# How a Nanobody Reads a Toxin Surface: Lessons from One Interface

The target is a type II toxin-antitoxin system YafQ family toxin from *Levilactobacillus*; the chain shown may be one domain of it. Toxins of this family are known as ribonucleases that cut messenger RNA.

Target sequence: MTKIKIRQTRTFKRELKTLGKQHYPVSLIADCIQAIVTKDNAKKARIHDHALQGQWQGFREFHPARLQKHHGHYDGWIVIYQIDQSILTLTLVTTGSHDVLRIKKKSSF

The binder is a nanobody, a single antibody domain that reaches its target mainly through three loops, CDR1, CDR2 and CDR3. Its residues are numbered sequentially along the chain shown, not by an antibody scheme.

Starting binder sequence: QVQLVESGGGLVQVGGSLRLSCVVSGSIEDIFLIGWYRQAPGKRREMVADIFSGGIIYYAGSVKGRFTISRDNAKKTSYLQMNNVKPEDTGVYYCRLLDDSFYWGQGTQVTVSS

Structure prediction before any mutation:
């Protein structure tokens, strides 16, 4: 198996802590990462893992709550990440609701 | 290569307590997460508890309030304290780690008897 280093931005660490305090099911992120790095296409489709466009060109997003049967309460929760295959690194960039991430997408990352 | 060694499994009576340990061959301070999974006979492996690099902890609903995950960075060890155990807690408990890959231990058996 090709190893890929999991990294996270300072912003992501802060946001994850906030979501954890709000009782989001943050452990689902690990299952999503597993699906992405093992190329589990069924789970990748289920979490709607896809490339972003426009200002977020080169970044990807997924919806962790879609691994659960009843995901409506957290369905707006996304994770934005980037893979750099030249250094075999997956970077977790930012996370939260679409509204918060839409506002932050103009920030430098 | 990162190695994970679980210990502390065994027989425990309903309502009793047991403490599992997972010793990691490398530092756990900067790891994205370390956690515990379990698998009962005939069932899929399920998450029990995760502890993230920032100290955030998440528990499965079935164990919340009864189990406590912790880590000791100096000893490179994660602990799962199991209190008020139930027959449903019977299974093989696996330590897992997510860093530059997924690493799993070989598992430790926990059997809850009446």
């Amino acid at each position: 198996m090709t190893k890929i280093k999991i990294r996270q931005t300072r912003t992501f660490k802060r946001e994850l802590k906030t979501l954890g305090k709000q009782h989001y099911p943050v452990s689902l992120i690990a299952d999503c990462i597993q699906a992405i790095v093992t190329k589990d296409n069924a789970k990748k489709a289920r979490i709607h893992d896809h490339a972003l466009q426009g200002q977020w060109q080169g970044f990807r997003e997924f919806h962790p709550a879609r691994l659960q049967k009843h995901h409506g309460h957290y369905d707006g929760w996304i994770v934005i990440y980037q893979i750099d295959q030249s250094i075999l690194t997956l970077t977790l960039v930012t996370t939260g609701s679409h509204d918060v991430l839409r506002i932050k997408k103009k920030s430098s990352f | 290569q990162v190695q994970l060694v679980e210990s502390g499994g065994g027989l425990v009576q309903v309502g009793g307590s047991l403490r599992l340990s997972c010793v990691v061959s490398g530092s756990i301070e900067d790891i994205f997460l370390i956690g515990w999974y379990r698998q009962a006979p005939g069932k899929r492996r399920e998450m029990v508890a995760d502890i993230f690099s920032g100290g955030i902890i998440y528990y499965a609903g079935s164990v919340k309030g009864r189990f406590t995950i912790s880590r000791d960075n100096a000893k490179k060890t994660s602990y799962l304290q199991m209190n008020n155990v139930k027959p449903e807690d019977t299974g093989v408990y696996y330590c897992r780690l997510l860093d530059d890959s997924f690493y799993w231990g070989q598992g430790t058996q926990v059997t809850v008897s009446s």

No binding was measured for this chapter: structures and effects alike are computed predictions.

## The site

The nanobody covers a patch with two characters. One side is greasy: Ile6 and Leu92 on strands, and Leu16, Val26, Ala30 and Ile33 on helices. The other is basic, with Lys3 in a loop and Lys5 on a strand. Tyr24 and Pro25 form a loop beside the helix that carries Val26, Ser27 and Asp31.

In the starting model, CDR1 sets Phe32 against Ile6, Gln8 and Leu92. CDR2 places Phe52 on Leu16 and Val26, and Tyr58 over the stretch from Tyr24 to Ser27. CDR3 pairs Arg96 with Asp31 and Asp99 with Lys5 in salt bridges, while Leu98 and Phe102 lie on the helix around Ile33. Each variant below is compared with the best design so far, which at first is this starting binder.

## The far end of CDR3

F102V within the binding region of the binder is predicted to favor binding to the target. Phe102 lies against the target's Ile33, Gln34 and Val37; Val102 keeps only Gln34. Elsewhere, the backbones of Glu29 and Asp30 in CDR1 gain hydrogen bonds to Lys5. A plausible reading is that a smaller side chain suits this spot, even with fewer contacts of its own. Val102 is carried forward.

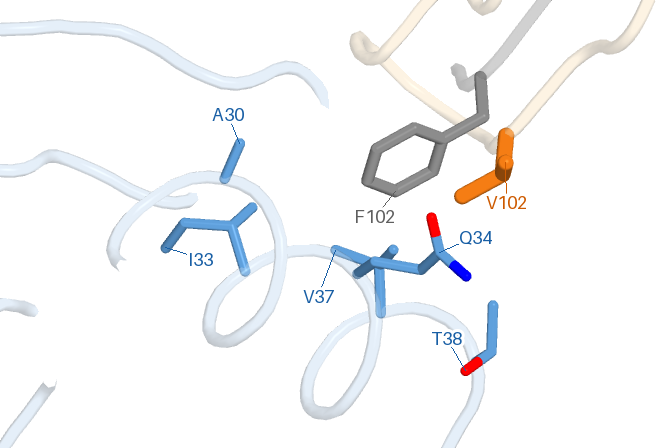
F102V beside the target's Ile33, Gln34 and Val37, with the old side chain in gray, the new one in orange and the target residues in blue. Each close-up shows one of several predicted models, with close polar atoms joined by dashes; the text counts only contacts that most of the models share.

## CDR1 along the strand

The D30N variant's affinity probably sinks far below that of the best design so far. Asp30 meets Lys5 through a backbone hydrogen bond, which is lost in the model of Asn30, as is the neighboring one from Glu29. Asn is close to Asp in size but carries no charge, so the likely cost is a negative charge near a basic lysine. Asp30 stays.

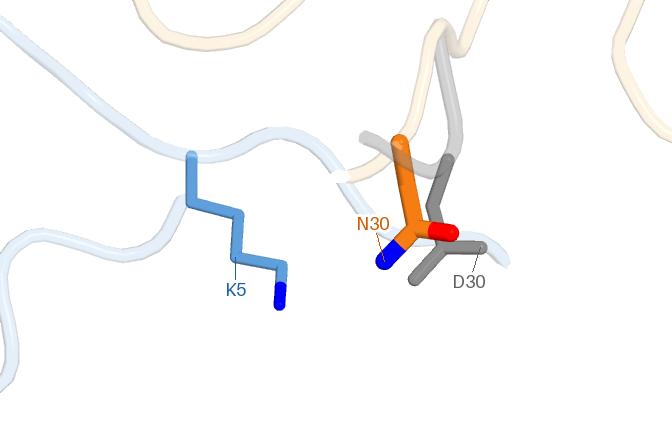
D30N in CDR1, drawn with the target's Lys5.

Introduced into this binder, F32I is predicted to be a large setback for binding. Phe32 touches Ile6, Gln8 and Leu92; Ile32 keeps only Gln8, and the whole binder shifts in the model. Ser53 loses its hydrogen bond to Gln8, and the CDR1 backbone loses its bonds to Lys5. Ile is greasy too, but smaller and not aromatic, so it probably fills this site less well. Phe32 stays.

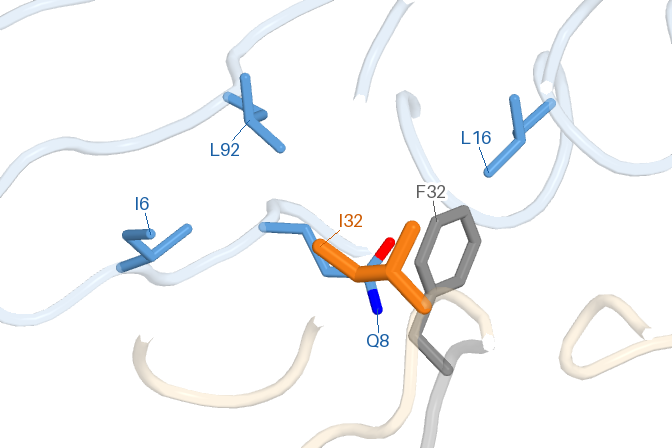
F32I with the old binder laid onto the new pose, near the target's Ile6, Gln8, Leu16 and Leu92.

## CDR2 over the helices

G54T and I56L, made together within the binding region of the binder, are predicted to favor binding to the target. Gly54 has no lasting contact with the target, whereas Thr54 rests on Lys13. At position 56, Ile touches Leu16 and Lys17, and Leu touches Leu16 and Val26. The added contacts may help, but the pair was modelled only as a pair, so neither replacement can claim the gain. Both are carried forward.

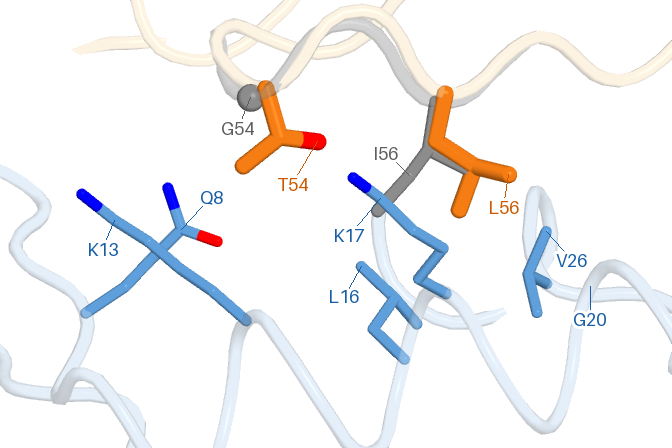
G54T and I56L in CDR2, near the target's Lys13, Leu16, Lys17 and Val26.

The Y58N variant's affinity probably sinks far below that of the best design so far. Tyr58 covers Pro25, Val26 and Ser27; Asn58 only grazes Val26 and Ser27. Tyr37 also loses its hydrogen bond to Asp31. Asn is small and polar, and likely a poor substitute for a broad aromatic ring over Pro25 and Val26. Tyr58 stays.

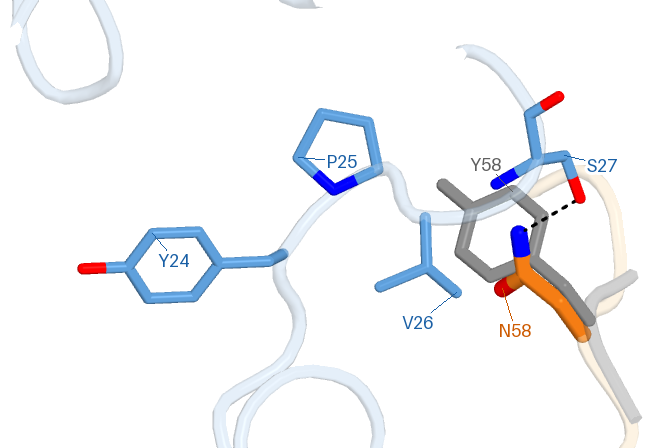
Y58N beside the target's Tyr24, Pro25, Val26 and Ser27.

Introduced into this binder, Y58F is predicted to be a large setback for binding. This replacement removes only the hydroxyl group and keeps the ring that lies on Pro25, Val26 and Ser27. The model does not settle on a reliable placement for Phe58, so its new contacts cannot be read. Tyr58 has no recorded hydrogen bond to the target either, and the contacts therefore leave the size of the loss unexplained. Tyr58 stays.

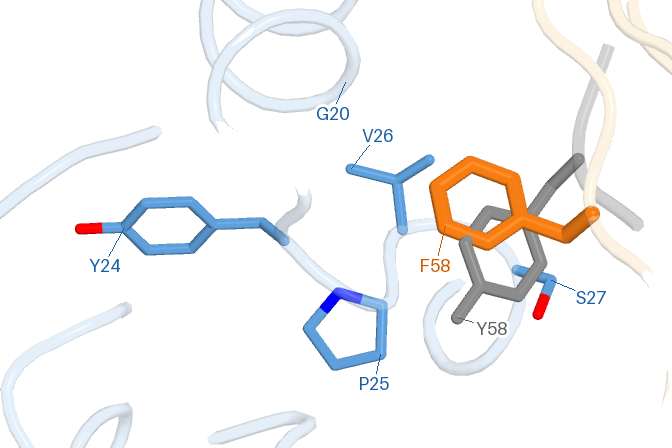
Y58F, drawn with the target's Tyr24, Pro25, Val26 and Ser27.

## The middle of CDR3

L98S within the binding region of the binder is predicted to disfavor binding to the target strongly. Leu98 sits on Ala30 and Ile33, a greasy stretch of helix. Ser98 is smaller and polar, and the model finds no dependable arrangement for it. The probable reason is the loss of a hydrophobic side chain from a hydrophobic surface. Leu98 stays.

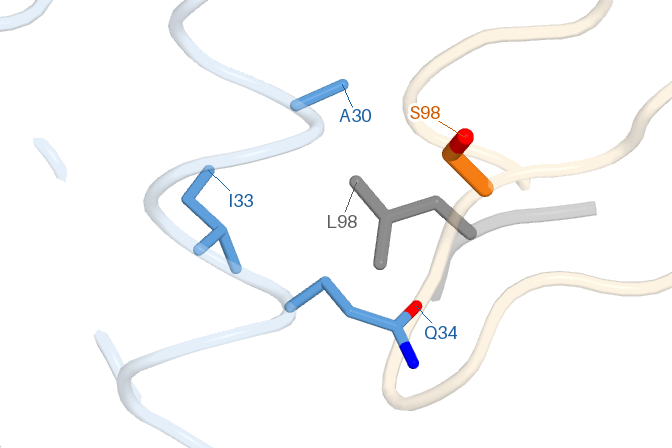
L98S facing the target's Ala30, Ile33 and Gln34.

The D100S variant's affinity probably sinks below that of the best design so far. Asp100 lies against Lys3 and Lys5 and shares a backbone-to-backbone hydrogen bond with Ile4. Ser100 keeps that bond but loses both lysines, and the neighboring Asp99 loses its salt bridge with Lys5. The shorter Ser side chain may simply reach the lysines less well. Asp100 stays.

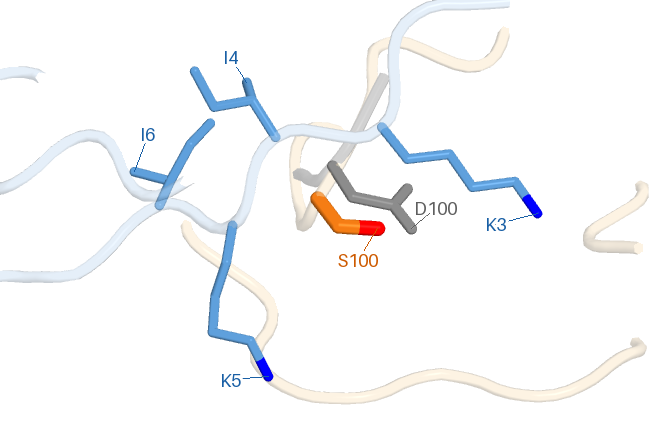
D100S near the target's Lys3, Ile4, Lys5 and Ile6.

## CDR2 and CDR3 together

Introduced into this binder, the pair Y58S and D100E is predicted to be a large setback for binding. Ser58 makes only slight contact with Ser27, where Tyr58 covers Pro25, Val26 and Ser27. Glu100 keeps the negative charge and touches Lys3, but no longer Lys5 or the backbone of Ile4. The side chain of Asp99 gains a hydrogen bond to the backbone of Ile6, evidently without rescuing the design. The lost aromatic cover at position 58 is a likely contributor, though the pair does not show how the cost is shared. Tyr58 and Asp100 stay.

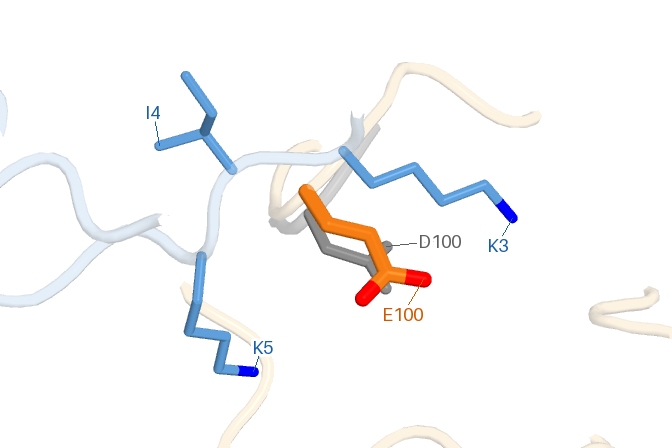
D100E near the target's Lys3, Ile4 and Lys5.

Y58L within the binding region of the binder is predicted to disfavor binding to the target strongly. Leu58 holds on to Val26 but gives up Pro25 and Ser27. Farther away, Phe32 loses Ile6 and Ile33, and the Glu29 backbone loses its hydrogen bond to Lys5. Leu is greasy but has neither ring nor hydroxyl, which suggests that hydrophobic character alone is not enough here. Tyr58 stays.

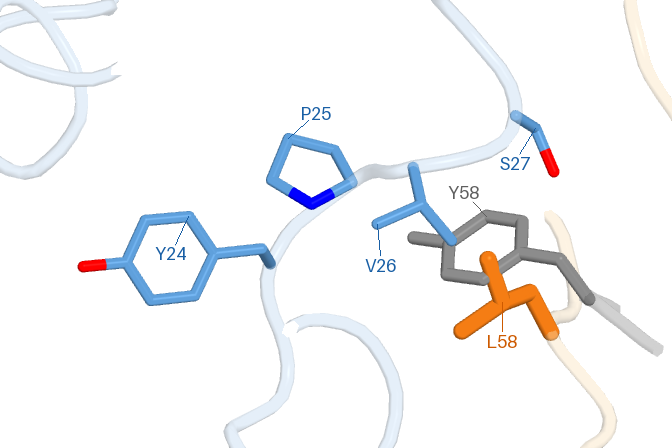
Y58L beside the target's Tyr24, Pro25, Val26 and Ser27.

The L56V variant's affinity probably rises above that of the best design so far. Leu56 touches Leu16 and Val26; Val56 touches Leu16 and Lys17. Nearby, Tyr58 gains contact with Tyr24, and Leu98 with Gln34. A more compact greasy side chain may fit better here while still covering Leu16. Val56 is carried forward, alongside Thr54 and Val102.

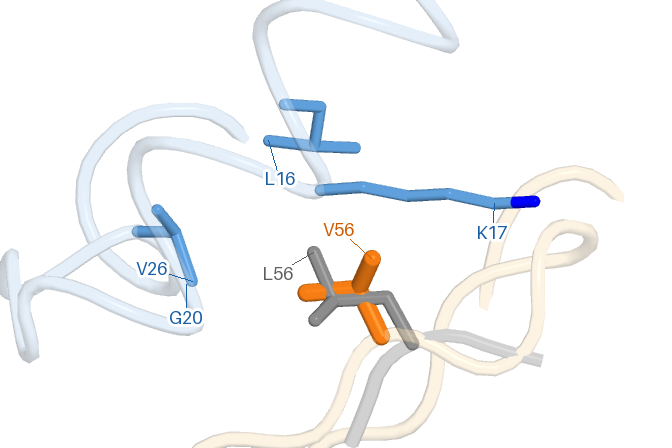
L56V in CDR2, near the target's Leu16, Lys17, Gly20 and Val26.

## The polar and basic edge

Introduced into this binder, the pair S53N and D100T is predicted to be a neutral change for binding. Asn53 keeps the hydrogen bond that Ser53 makes to Gln8. Thr100 touches Lys3 and Lys5, where Asp100 in the current model touches Lys3. The steady result may reflect these preserved contacts, although two small opposing effects could also cancel. With no predicted gain, Ser53 and Asp100 stay.

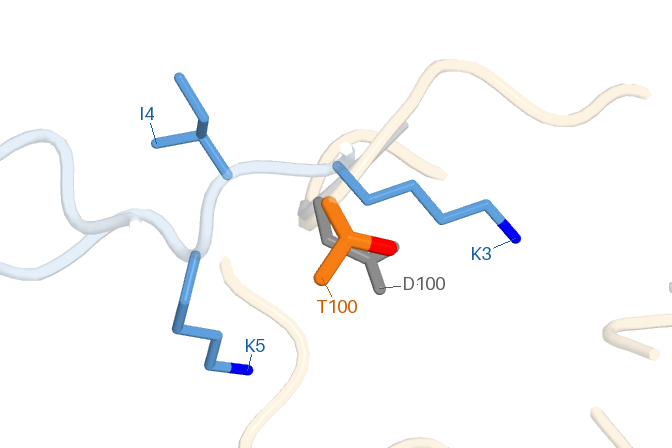
D100T near the target's Lys3, Ile4 and Lys5.

D30N and D100T, made together within the binding region of the binder, are predicted to disfavor binding to the target. Thr100 touches Lys3 and Ile4 and bonds to the Ile4 backbone through its own. Asn30 only brushes Ile6, where Asp30 lightly meets Lys5. The Glu29 backbone bond to Lys5 disappears, and Asp99 no longer lies against that lysine. Losing the negative charge of Asp30 near Lys5 may again contribute, but the pair cannot assign the cost. Both aspartates stay.

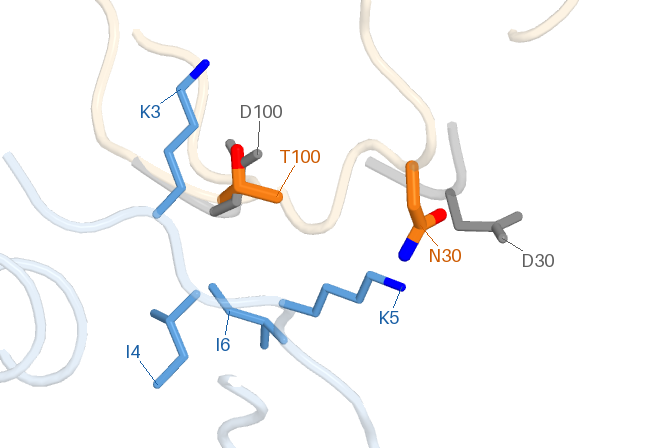
D30N and D100T near the target's Lys3, Ile4, Lys5 and Ile6.

## The tail of CDR3

The S101G variant's affinity probably stays level with that of the best design so far. Ser101 makes only slight contact with Lys3, and Gly101 makes none that lasts. A side chain that does so little can probably be removed at little cost. The best design so far keeps Ser101.

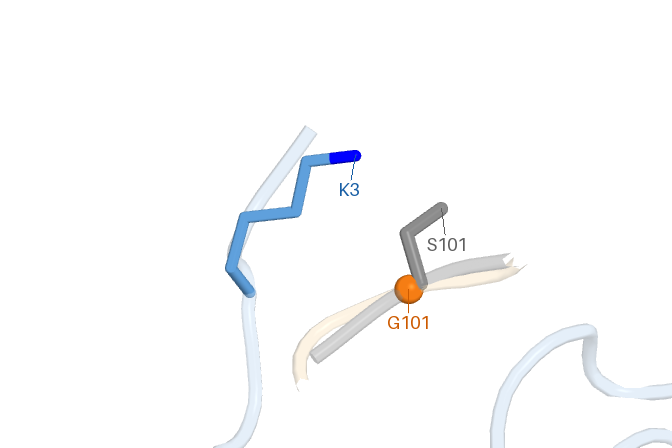
S101G near the target's Lys3.

Introduced into this binder, Y103H is predicted to be a large setback for binding. Tyr103 makes a hydrogen bond to Lys3; His103 has no stable contact with the target. The Glu29 backbone also loses its bond to Lys5, and Leu98 loses Gln34. The smaller His ring probably cannot replace the longer Tyr side chain at Lys3. Tyr103 stays.

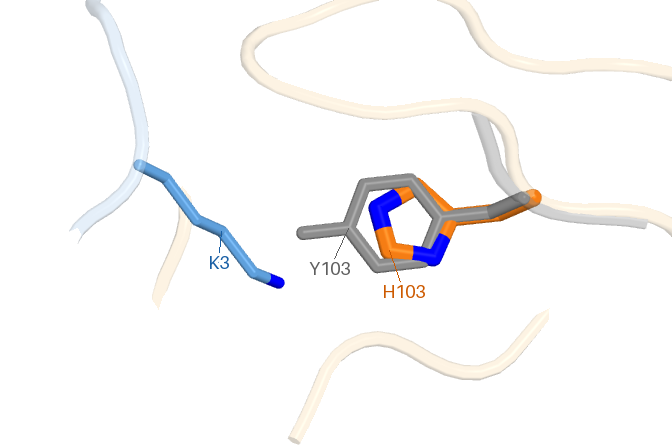
Y103H near the target's Lys3.

## CDR1 revisited

F32W within the binding region of the binder is predicted to disfavor binding to the target. Trp32 keeps Phe32's contacts with Ile6, Gln8 and Leu92, and adds Ala30, Ile33 and a hydrogen bond to Gln8. The contact list therefore does not explain the loss. Trp is larger than Phe, and its bulk may carry a cost that contacts do not show. Phe32 stays.

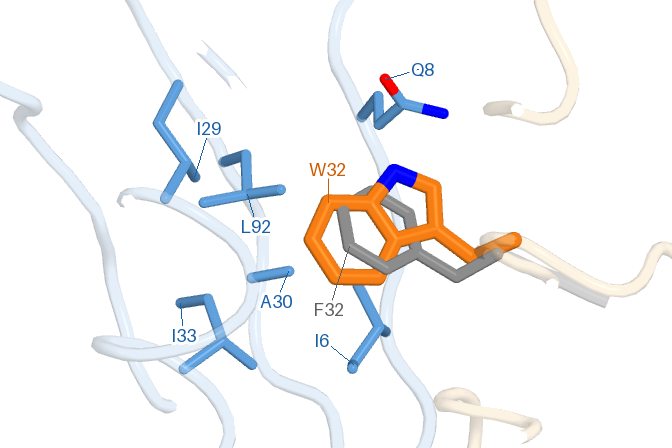
F32W among the target's Ile6, Gln8, Ala30, Ile33 and Leu92.

## Lys3 and its neighbors

The Y103R variant's affinity probably sinks below that of the best design so far. Arg103 gives up the hydrogen bond to Lys3 and only skims Met1. Asp99 also loses its salt bridge with Lys5. Arg is long enough to reach, but its positive charge is likely unwelcome beside Lys3. Tyr103 stays.

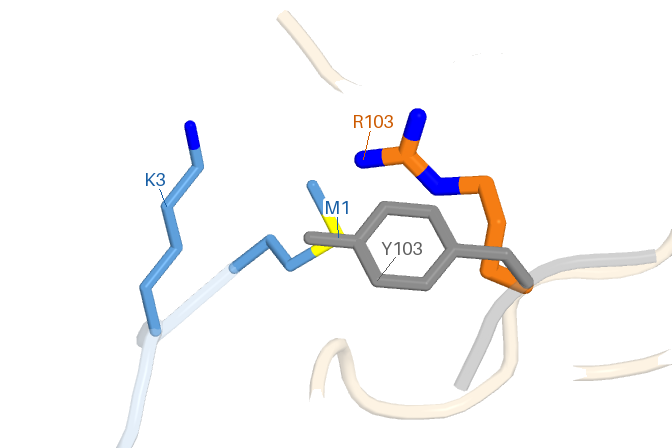
Y103R near the target's Met1 and Lys3.

## The resulting design

The overall best is the variant that L56V produced. It differs from the starting binder by Thr54, Val56 and Val102, and its predicted affinity is far above the starting level.

Final binder sequence: QVQLVESGGGLVQVGGSLRLSCVVSGSIEDIFLIGWYRQAPGKRREMVADIFSTGVIYYAGSVKGRFTISRDNAKKTSYLQMNNVKPEDTGVYYCRLLDDSVYWGQGTQVTVSS

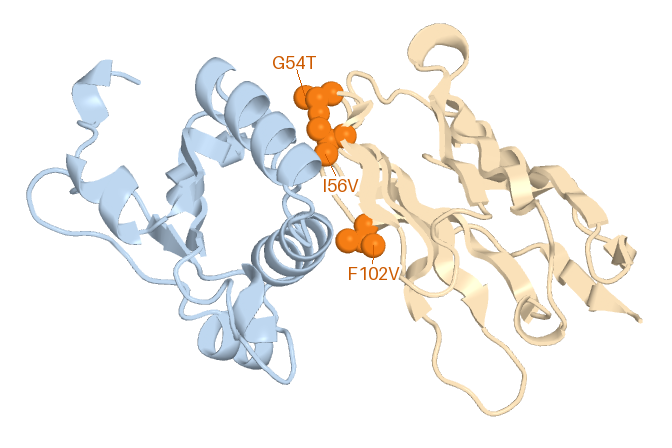
The whole complex, with the target in pale blue, the binder in pale orange and the side chains that differ from the start as orange spheres.

## What this target wants from a binder

The predictions favor an aromatic anchor on each side of the greasy patch. Over Tyr24 to Ser27, position 58 wants Tyr specifically: Asn, Phe and Leu each cost a great deal, as did Ser in a pair. Against Ile6, Gln8 and Leu92, position 32 favors Phe over the smaller Ile and the larger Trp. Between them, position 98 favors a greasy side chain such as Leu on Ala30 and Ile33, and polar Ser is best avoided.

Bigger is not always better. Position 102 favors Val over Phe, and position 56 favors compact Val over Leu beside Leu16. Thr54 belongs to a favorable pair, but its own share is unknown.

Near Lys3 and Lys5, the predictions favor keeping Asp30 and Tyr103; His and Arg both do worse at 103. Position 100 is less strict: Ser is unfavorable, while Thr is tolerated alongside S53N. Position 101 looks free to vary, at least to Gly. The salt bridges from Asp99 to Lys5 and from Arg96 to Asp31 pair opposite charges sensibly, but neither residue was itself replaced, so their importance remains an expectation.